The target is a thioredoxin domain-containing protein from Odoribacter.

Target sequence: MRYFLIILLALGLSGKTTWAQVGEKVGEVKVLNVKNDTINLPMLGKEALLIFYQDPGHASQNEDLQDYFKAHPMNSSKIESYGVVNMAAAPLIPNGMIKRMARKRTRGTNAQVYFDPNNYLSRGWNLGDVNNASCVIAVDKDRIIRFFKAGQVTPAEMQQVIEWVNQNK

Starting nanobody, numbered sequentially like the target: QVQLVESGGGLVQAGGSLRLSCAASGITSNINSMGWYRQAPGKERELVAGIIVGSDLRYYADSVKGRFTISRDNAKNTVYLQMNSLKPEDTAVYYCAAADSSRGNTIYWGQGTQVTVSS

The predicted pose of the binder on its target:
Amino acid sequence: MRYFLIILLALGLSGKTTWAQVGEKVGEVKVLNVKNDTINLPMLGKEALLIFYQDPGHASQNEDLQDYFKAHPMNSSKIESYGVVNMAAAPLIPNGMIKRMARKRTRGTNAQVYFDPNNYLSRGWNLGDVNNASCVIAVDKDRIIRFFKAGQVTPAEMQQVIEWVNQNK
Amino acid sequence: QVQLVESGGGLVQAGGSLRLSCAASGITSNINSMGWYRQAPGKERELVAGIIVGSDLRYYADSVKGRFTISRDNAKNTVYLQMNSLKPEDTAVYYCAAADSSRGNTIYWGQGTQVTVSS
Repeated sequence: MRYFLIILLALGLSGKTTWAQVGEKVGEVKVLNVKNDTINLPMLGKEALLIFYQDPGHASQNEDLQDYFKAHPMNSSKIESYGVVNMAAAPLIPNGMIKRMARKRTRGTNAQVYFDPNNYLSRGWNLGDVNNASCVIAVDKDRIIRFFKAGQVTPAEMQQVIEWVNQNK
Repeated sequence: QVQLVESGGGLVQAGGSLRLSCAASGITSNINSMGWYRQAPGKERELVAGIIVGSDLRYYADSVKGRFTISRDNAKNTVYLQMNSLKPEDTAVYYCAAADSSRGNTIYWGQGTQVTVSS
């Protein structure tokens, strides 16, 4: 199988939302920055975006992909990557502790993180119930989802994301 | 649909130890986290410790780090809180909590167990 479309169909058969999100146009979503200001999701509709939408209790699920981009910075004004913390996914972790955990993970880096206190991203983009998952979302400058995975990406999916990023630099 | 039963509370001297248990029963297949909160008279309920089921991430309030240890028996949906080096300030009602991912992350609470630490 040299075409990812067949892989996406197989994933769609094993999951109820995977290929239905790819190709959908998405709208604006409000998130919080580290100062607790309400802002629009940064750069949506202006740049290609690689977004890590993470349940704080499963933040390590896509650590290999995140580590890849730490070691291979995108270095482009055409694409941006950042994290969004799905705070509602971890209702037993106090919000202050979630923010402290996020600051510890980004300490000494240029990584940007934003906060979703009430499933605004998952509902706004119709991602389904993605609590218990770290999601990888690629959205192009026209607001079209080009990749979506809830959970750990496979090696083939990781390569697919890397290729997409390189094409959108 | 989830019932939580705490046990192991009681009276103990300062510097002593207690082990709390919390057994979850009912429809438990979608519990994604469990933990312990406590409430002293006149105070708000506060986090003590918690554990995320899938990742086994464990987290503690600063006031108990190094003294308390949370653990889980995966086969039984039971969490434990080993409390060492107890202080009078640890006196509270201790509540077990569980989050159920299938119900919008609904939180279930136990009835609580009293821990009293005498000086």

Every structure here, and every verdict on whether a change helps, harms or preserves binding, is computed rather than measured.

Should M34A with N105S be avoided?

Result: Yes, predicted binding drops. In CDR3, Ser105 keeps the asparagine's hydrogen bond to the backbone of target Ala88 but loses its packing on Ala89. CDR1 position 34 only grazes target Leu92 either way. Binder Ser55 and Tyr59 also lose hydrogen bonds to the target backbone. The starting design remains the baseline.

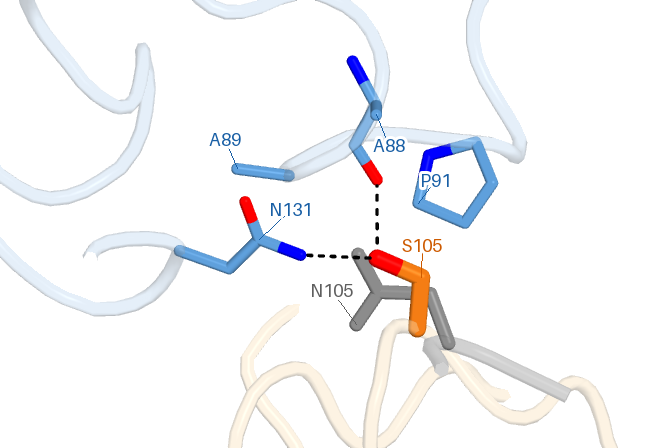
N105S near target Ala88, Ala89 and Pro91, with the old side chain gray, the new one orange and target residues blue. Each close-up shows one of several predicted models, with close polar atoms joined by dashes; the text follows the consensus of the predictions, so the two can differ.

Does N32I push the predicted affinity up or down?

Result: Down. This CDR1 change trades a hydrogen bond to target Asn132 for packing on Ala89, and binder Ile107 loses its contact with target Pro91. The position seems to prefer a polar side chain.

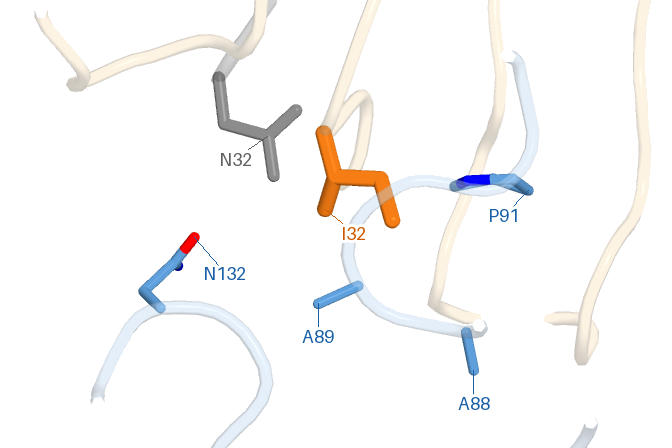
N32I near target Ala89 and Asn132.

Is the G54D, Y59S variant worth pursuing?

Result: No, it is predicted to bind far worse, with no reliable pose. In the baseline's CDR2, Gly54 hardly reaches target His58, whereas Tyr59 packs on target Ile93 and Met97 and hydrogen-bonds to the Leu92 backbone. Serine is probably too small to replace that ring, though Asp54 may contribute.

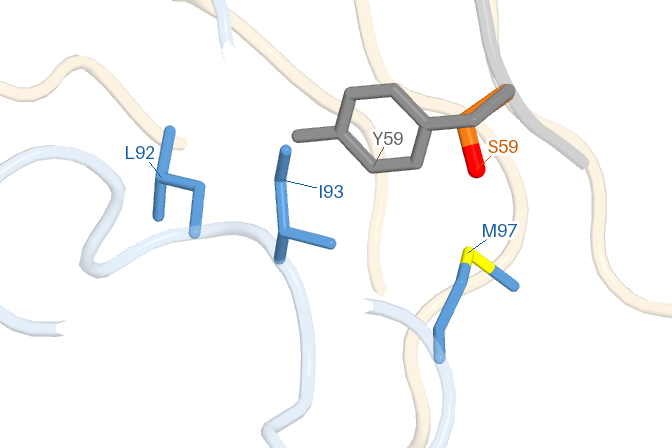
Y59S laid onto the baseline pose, near target Leu92, Ile93 and Met97.

How does binding shift, if at all, with S33E and I107V?

Result: It is predicted to shift upward. In CDR1, Ser33 only brushed target Leu92. The longer Glu33 packs on target Ala90 and Leu92 and hydrogen-bonds to the backbone of Leu92 and Ile93, as suits a carboxylate facing a loop's exposed amides. In CDR3, Val107 covers target Pro91 and Leu92 as isoleucine did. Binder Tyr59 loses its hydrogen bond and Ala99 its Leu92 contact. The gain suggests Glu33, but neither change is tested alone. Both enter the baseline.

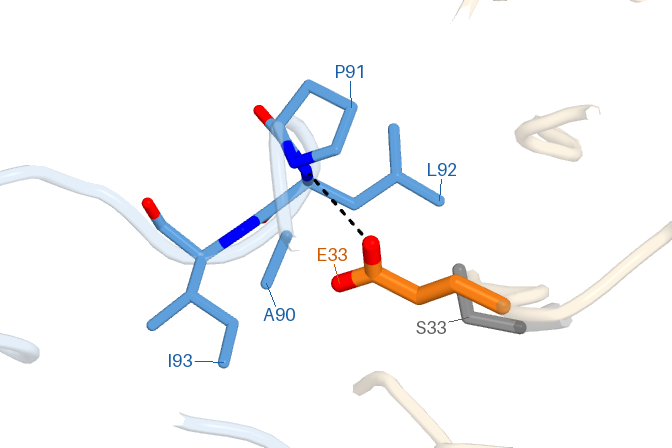
S33E near target Ala90, Leu92 and Ile93.

Should Y59M be avoided?

Result: Yes, predicted binding drops sharply. Methionine still packs on target Ile93 and Met97 and reaches Met101, but it leaves Leu92. Although binder Ile52 and Ala99 gain contacts, a flexible chain appears to be a poor substitute for the flat ring on this hydrophobic patch.

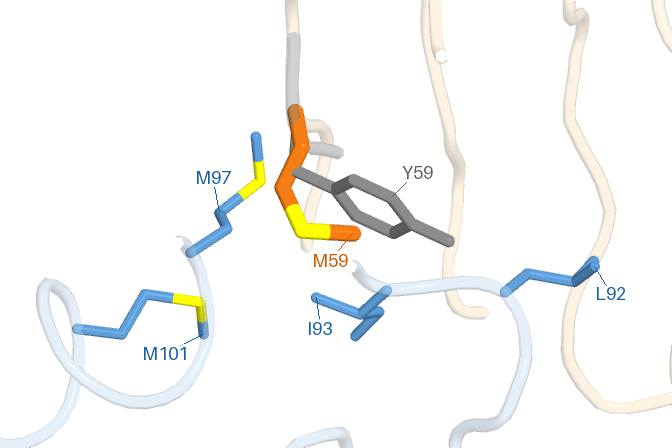
Y59M near target Leu92, Ile93, Met97 and Met101.

Which way do A98Y and N105F push the modelled affinity?

Result: Down. In the baseline, binder Asn105 hydrogen-bonds to target Asn131 and the Ala88 backbone while packing on Ala89 and Pro91. Phenylalanine cannot make those bonds and only rests on Ala88, a plausible cost. Tyr98, also in CDR3, stays as marginal to target Leu92 as the alanine was.

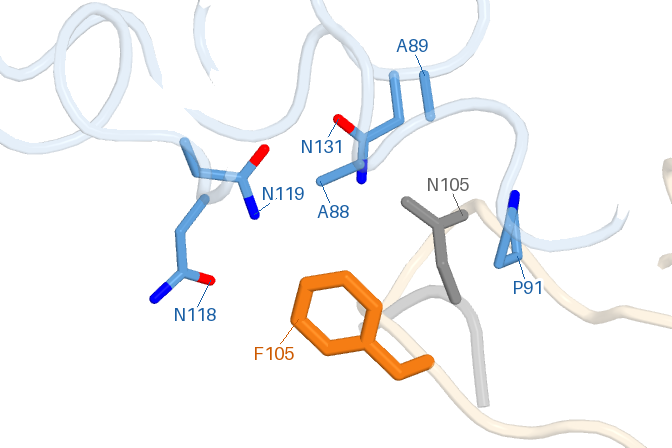
N105F near target Ala88, Ala89, Pro91 and Asn131.

Is E33P with G54N worth pursuing?

Result: No, predicted binding is far worse, and the model cannot place the binder confidently. Proline lacks the carboxylate that Glu33 offers the backbone of target Leu92 and Ile93, and it constrains CDR1. That could explain the drop, although the effect of Asn54 cannot be separated.

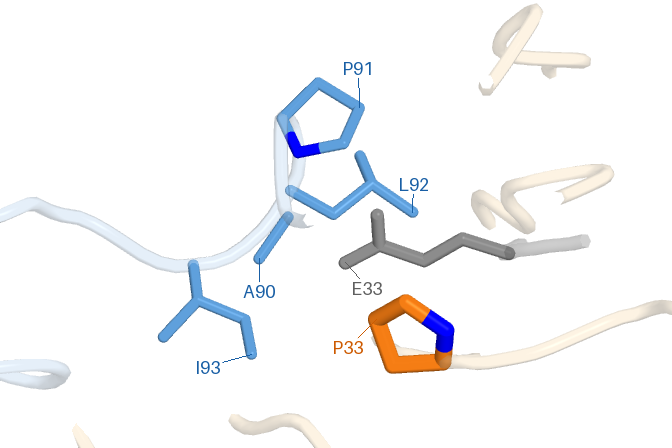
E33P near target Ala90, Leu92 and Ile93.

Can you tell how binding shifts with N32V and Y59L?

Result: The prediction shifts far downward, with no dependable pose. Valine cannot keep the hydrogen bond from binder position 32 to target Asn132, and leucine removes the ring lying on target Leu92, Ile93 and Met97. Both echo earlier losses at these positions.

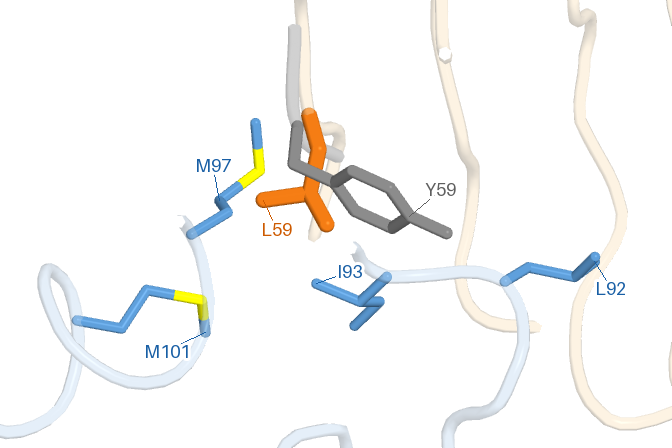
Y59L near target Leu92, Ile93 and Met97.

Should I52H with Y59I be avoided?

Result: Yes, computed binding falls steeply. In CDR2, His52 packs on target Gly57 as isoleucine did. Ile59 behaves like the methionine, touching target Ile93, Met97 and Met101 but missing Leu92. The repeated pattern points toward the loss of tyrosine, without clearing the histidine.

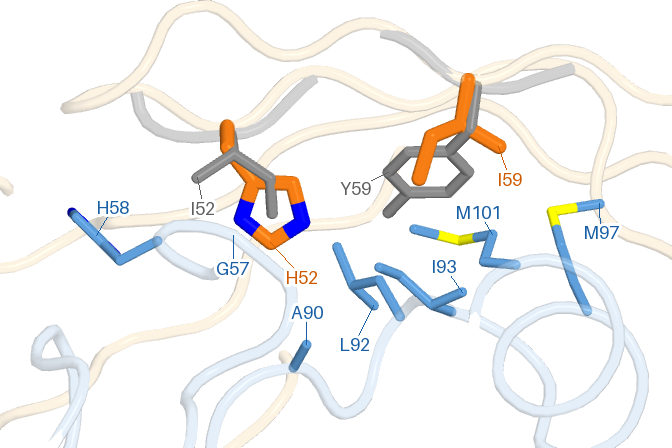
Y59I and I52H near target Gly57, Leu92, Ile93 and Met97.

In your opinion, does I52K push affinity up or down?

Result: Up, in the model. Isoleucine only packed on target Gly57. Lysine keeps that contact and adds a salt bridge to target Asp55, plus hydrogen bonds to Asn132 and the Ala89 backbone. Its long chain and positive tip seem well matched to this cluster of oxygen atoms. Binder Asn32 switches from target Asn132 to the Ala89 backbone, and binder Leu57 gains packing on target Pro56. I52K joins the baseline.

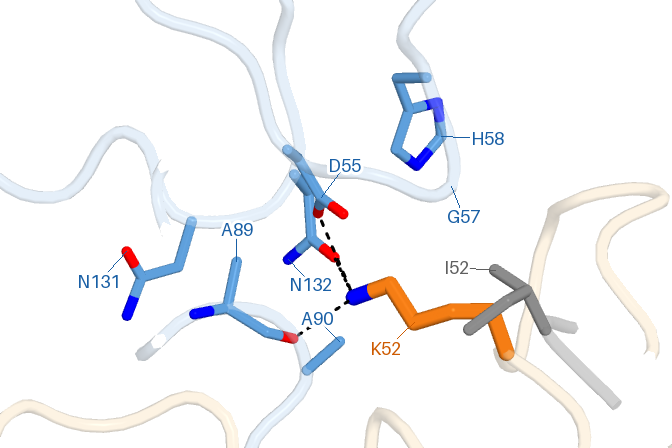
I52K near target Asp55, Gly57, Ala89 and Asn132.

Is the G54L variant worth pursuing?

Result: Not for binding, which is predicted to be about the same. Leucine adds packing on target Asn132, but binder Lys52 loses its hydrogen bond to that residue while Asn32 regains one. The gains and losses may simply cancel. The baseline keeps glycine.

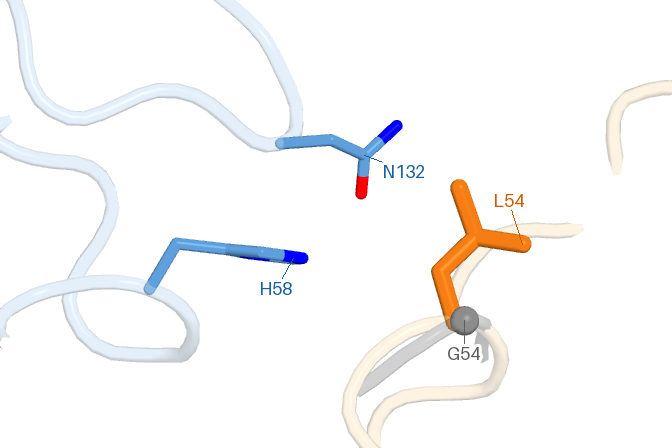
G54L near target His58 and Asn132.

What happens to binding with G54S and V107R?

Result: It shifts downward in the prediction. Ser54 hydrogen-bonds to target His58 and Asn132. Arg107 bonds to the backbone of target Pro91 and still packs on Leu92, but gives up valine's packing on the proline. Binder Leu57 also loses target Pro56 and Met101. The new hydrogen bonds may not repay the lost hydrophobic contact.

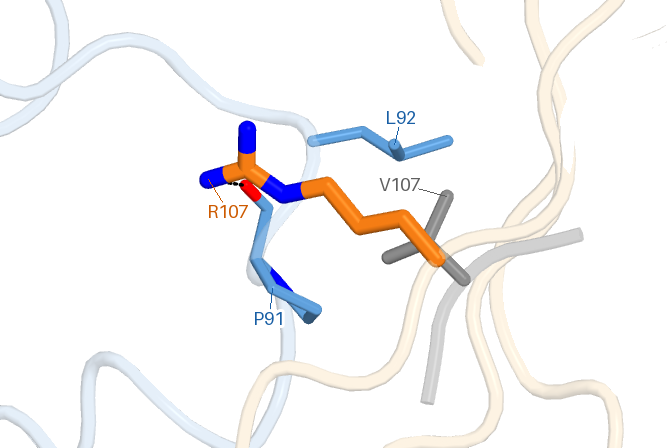
V107R near target Pro91 and Leu92.

Should K52S with R103Q be avoided?

Result: Yes, predicted binding drops sharply and the pose moves. Ser52 has no lasting contact, so the salt bridge to target Asp55 and the lysine's hydrogen bonds are gone. Binder Leu57 also leaves target Pro56 and Gly57. CDR3 position 103 has no persistent contact before or after, making the lysine the likelier cause.

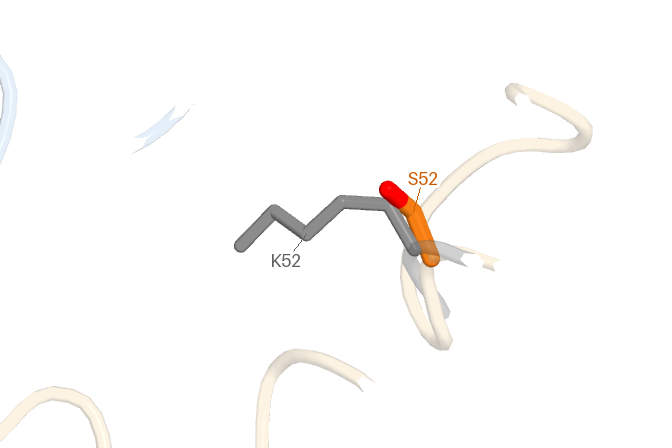
K52S, with the old binder laid onto the new pose and no target residue close enough to draw.

Do L57V and G104D push the expected affinity up or down?

Result: Far down. In CDR2, Leu57 spans target Pro56, Gly57 and Met101, while the shorter valine scarcely reaches Gly57. In CDR3, Asp104 forms a salt bridge to target Arg123 where glycine had no stable contact. That apparently cannot offset the lost packing and the lost bond from binder Lys52 to target Asn132.

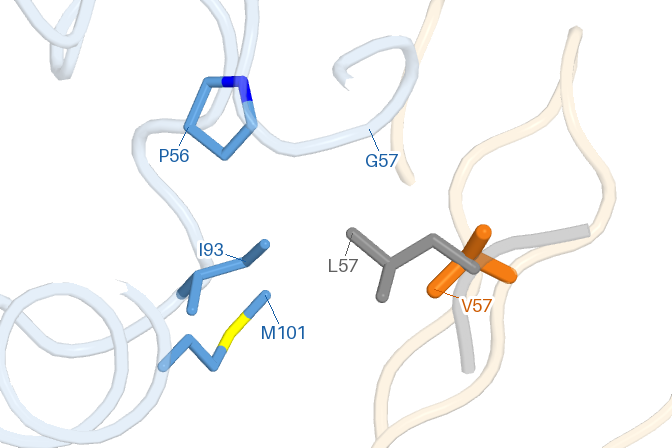
L57V near target Pro56, Gly57 and Met101.

Is the G35Y, L57I variant worth pursuing?

Result: No, it is predicted to bind far worse, with no trustworthy pose. A bulky tyrosine replaces a CDR1 glycine that only skimmed target Leu92, and may crowd its surroundings. Isoleucine branches closer to the backbone than leucine and may fit poorly against target Gly57 and Met101. Either could be responsible.

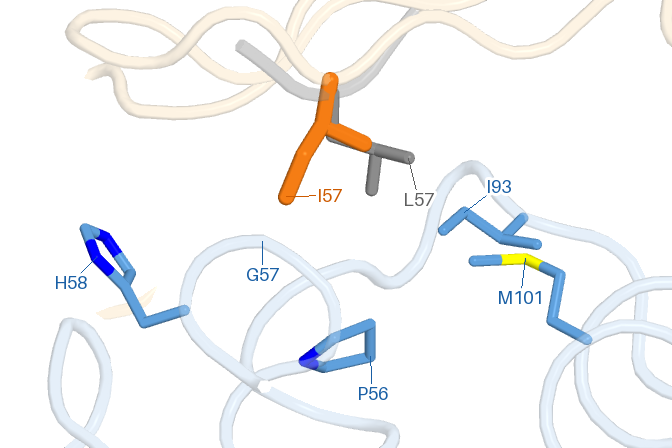
L57I laid onto the baseline pose, near target Pro56, Gly57 and Met101.

How does binding shift with L57V and R103S?

Result: Far downward, by the prediction. Binder Val57 packs on target Gly57 but again misses Pro56 and Met101, and binder Lys52 again loses target Asn132. Position 103 stays out of steady contact. The same loss with a different partner change strengthens the case that valine is too short.

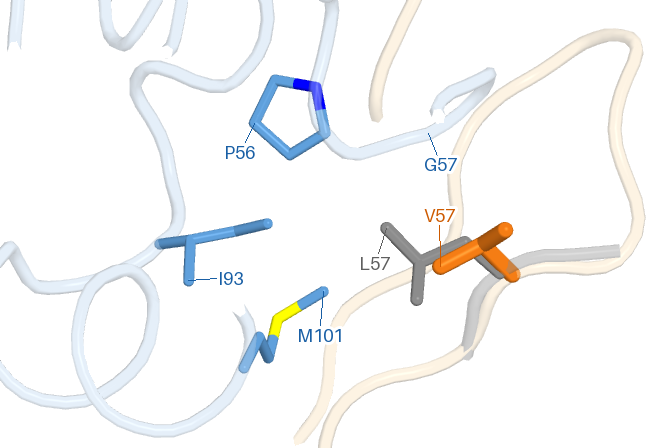
L57V near target Pro56, Gly57, Ile93 and Met101.

Should N32D with L57F be avoided?

Result: No, the pair boosts predicted binding. Binder Asp32 hydrogen-bonds to target Asn132, replacing the asparagine's bond to the Ala89 backbone. Binder Phe57 gives up target Pro56 but keeps Gly57 and Met101, surfaces that suit a flat nonpolar ring. In CDR3, Ser101 gains contacts with target Ala89 and Asn131. Neither change can be credited alone, and both enter the baseline.

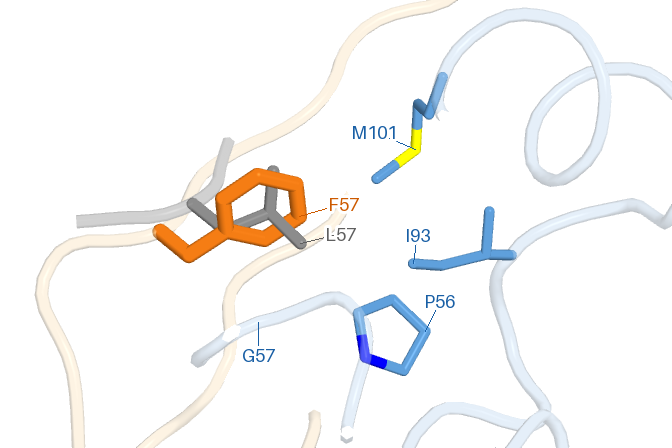
L57F near target Pro56, Gly57 and Met101.

Which way do F57W and V107F push affinity?

Result: Far down in the model, which finds no convincing pose. Both enlarge side chains that already pack, binder Phe57 on target Gly57 and Met101, and Val107 on target Pro91 and Leu92. Crowding at either site is plausible but unconfirmed.

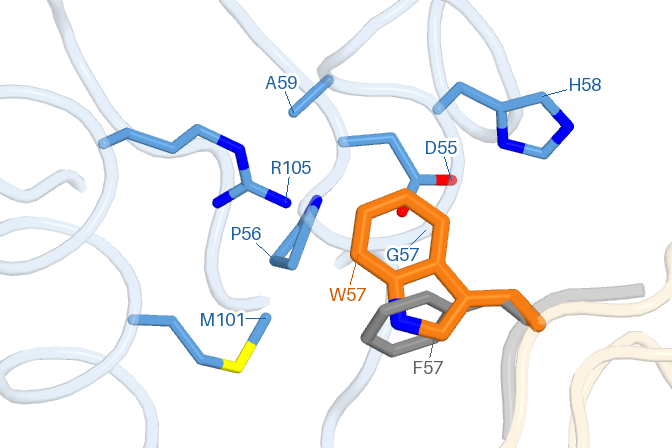
F57W laid onto the baseline pose, near target Pro56, Gly57 and Met101.

The best design carries N32D, S33E, I52K, L57F and I107V. It is predicted to bind far better than the start, with a confidently modelled interface.

Final sequence: QVQLVESGGGLVQAGGSLRLSCAASGITSNIDEMGWYRQAPGKERELVAGIKVGSDFRYYADSVKGRFTISRDNAKNTVYLQMNSLKPEDTAVYYCAAADSSRGNTVYWGQGTQVTVSS

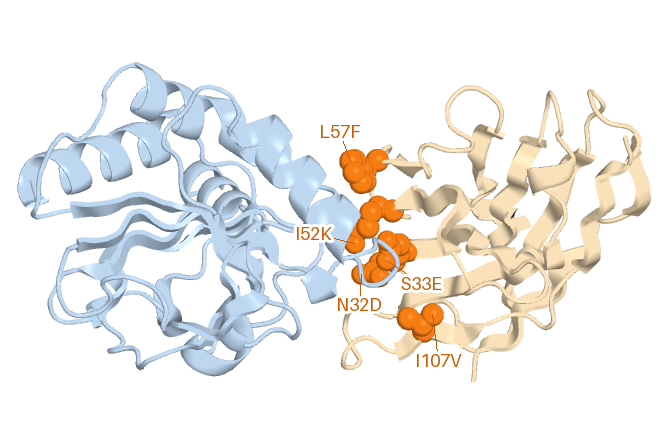
The final complex, with the target pale blue, the binder pale orange and the changed side chains as orange spheres.

The predictions favor a binder that wraps the target loop from Ala90 to Pro94, covering its hydrophobic side chains and bonding to its backbone. Binder Glu33 and framework Tyr37 supply those hydrogen bonds, while compact Ala97, Ala99 and Val107 cover the target's Pro91 and Leu92. Binder Tyr59, Phe57 and framework Leu47 extend the packing onto the helix bearing target Met97 and Met101.

At the polar edge, the predictions favor lysine at binder position 52 for target Asp55, a hydrogen-bonding residue at 32 for target Asn132, and polar Ser101 and Asn105 near target Asn131 and Asn118.

They argue most directly against replacing binder Tyr59 or making position 32 hydrophobic. With less certainty, because the changes came in pairs, they disfavor serine at 52, proline at 33, valine, isoleucine or tryptophan at 57, serine or phenylalanine at 105, and bulky residues at 35 or 107.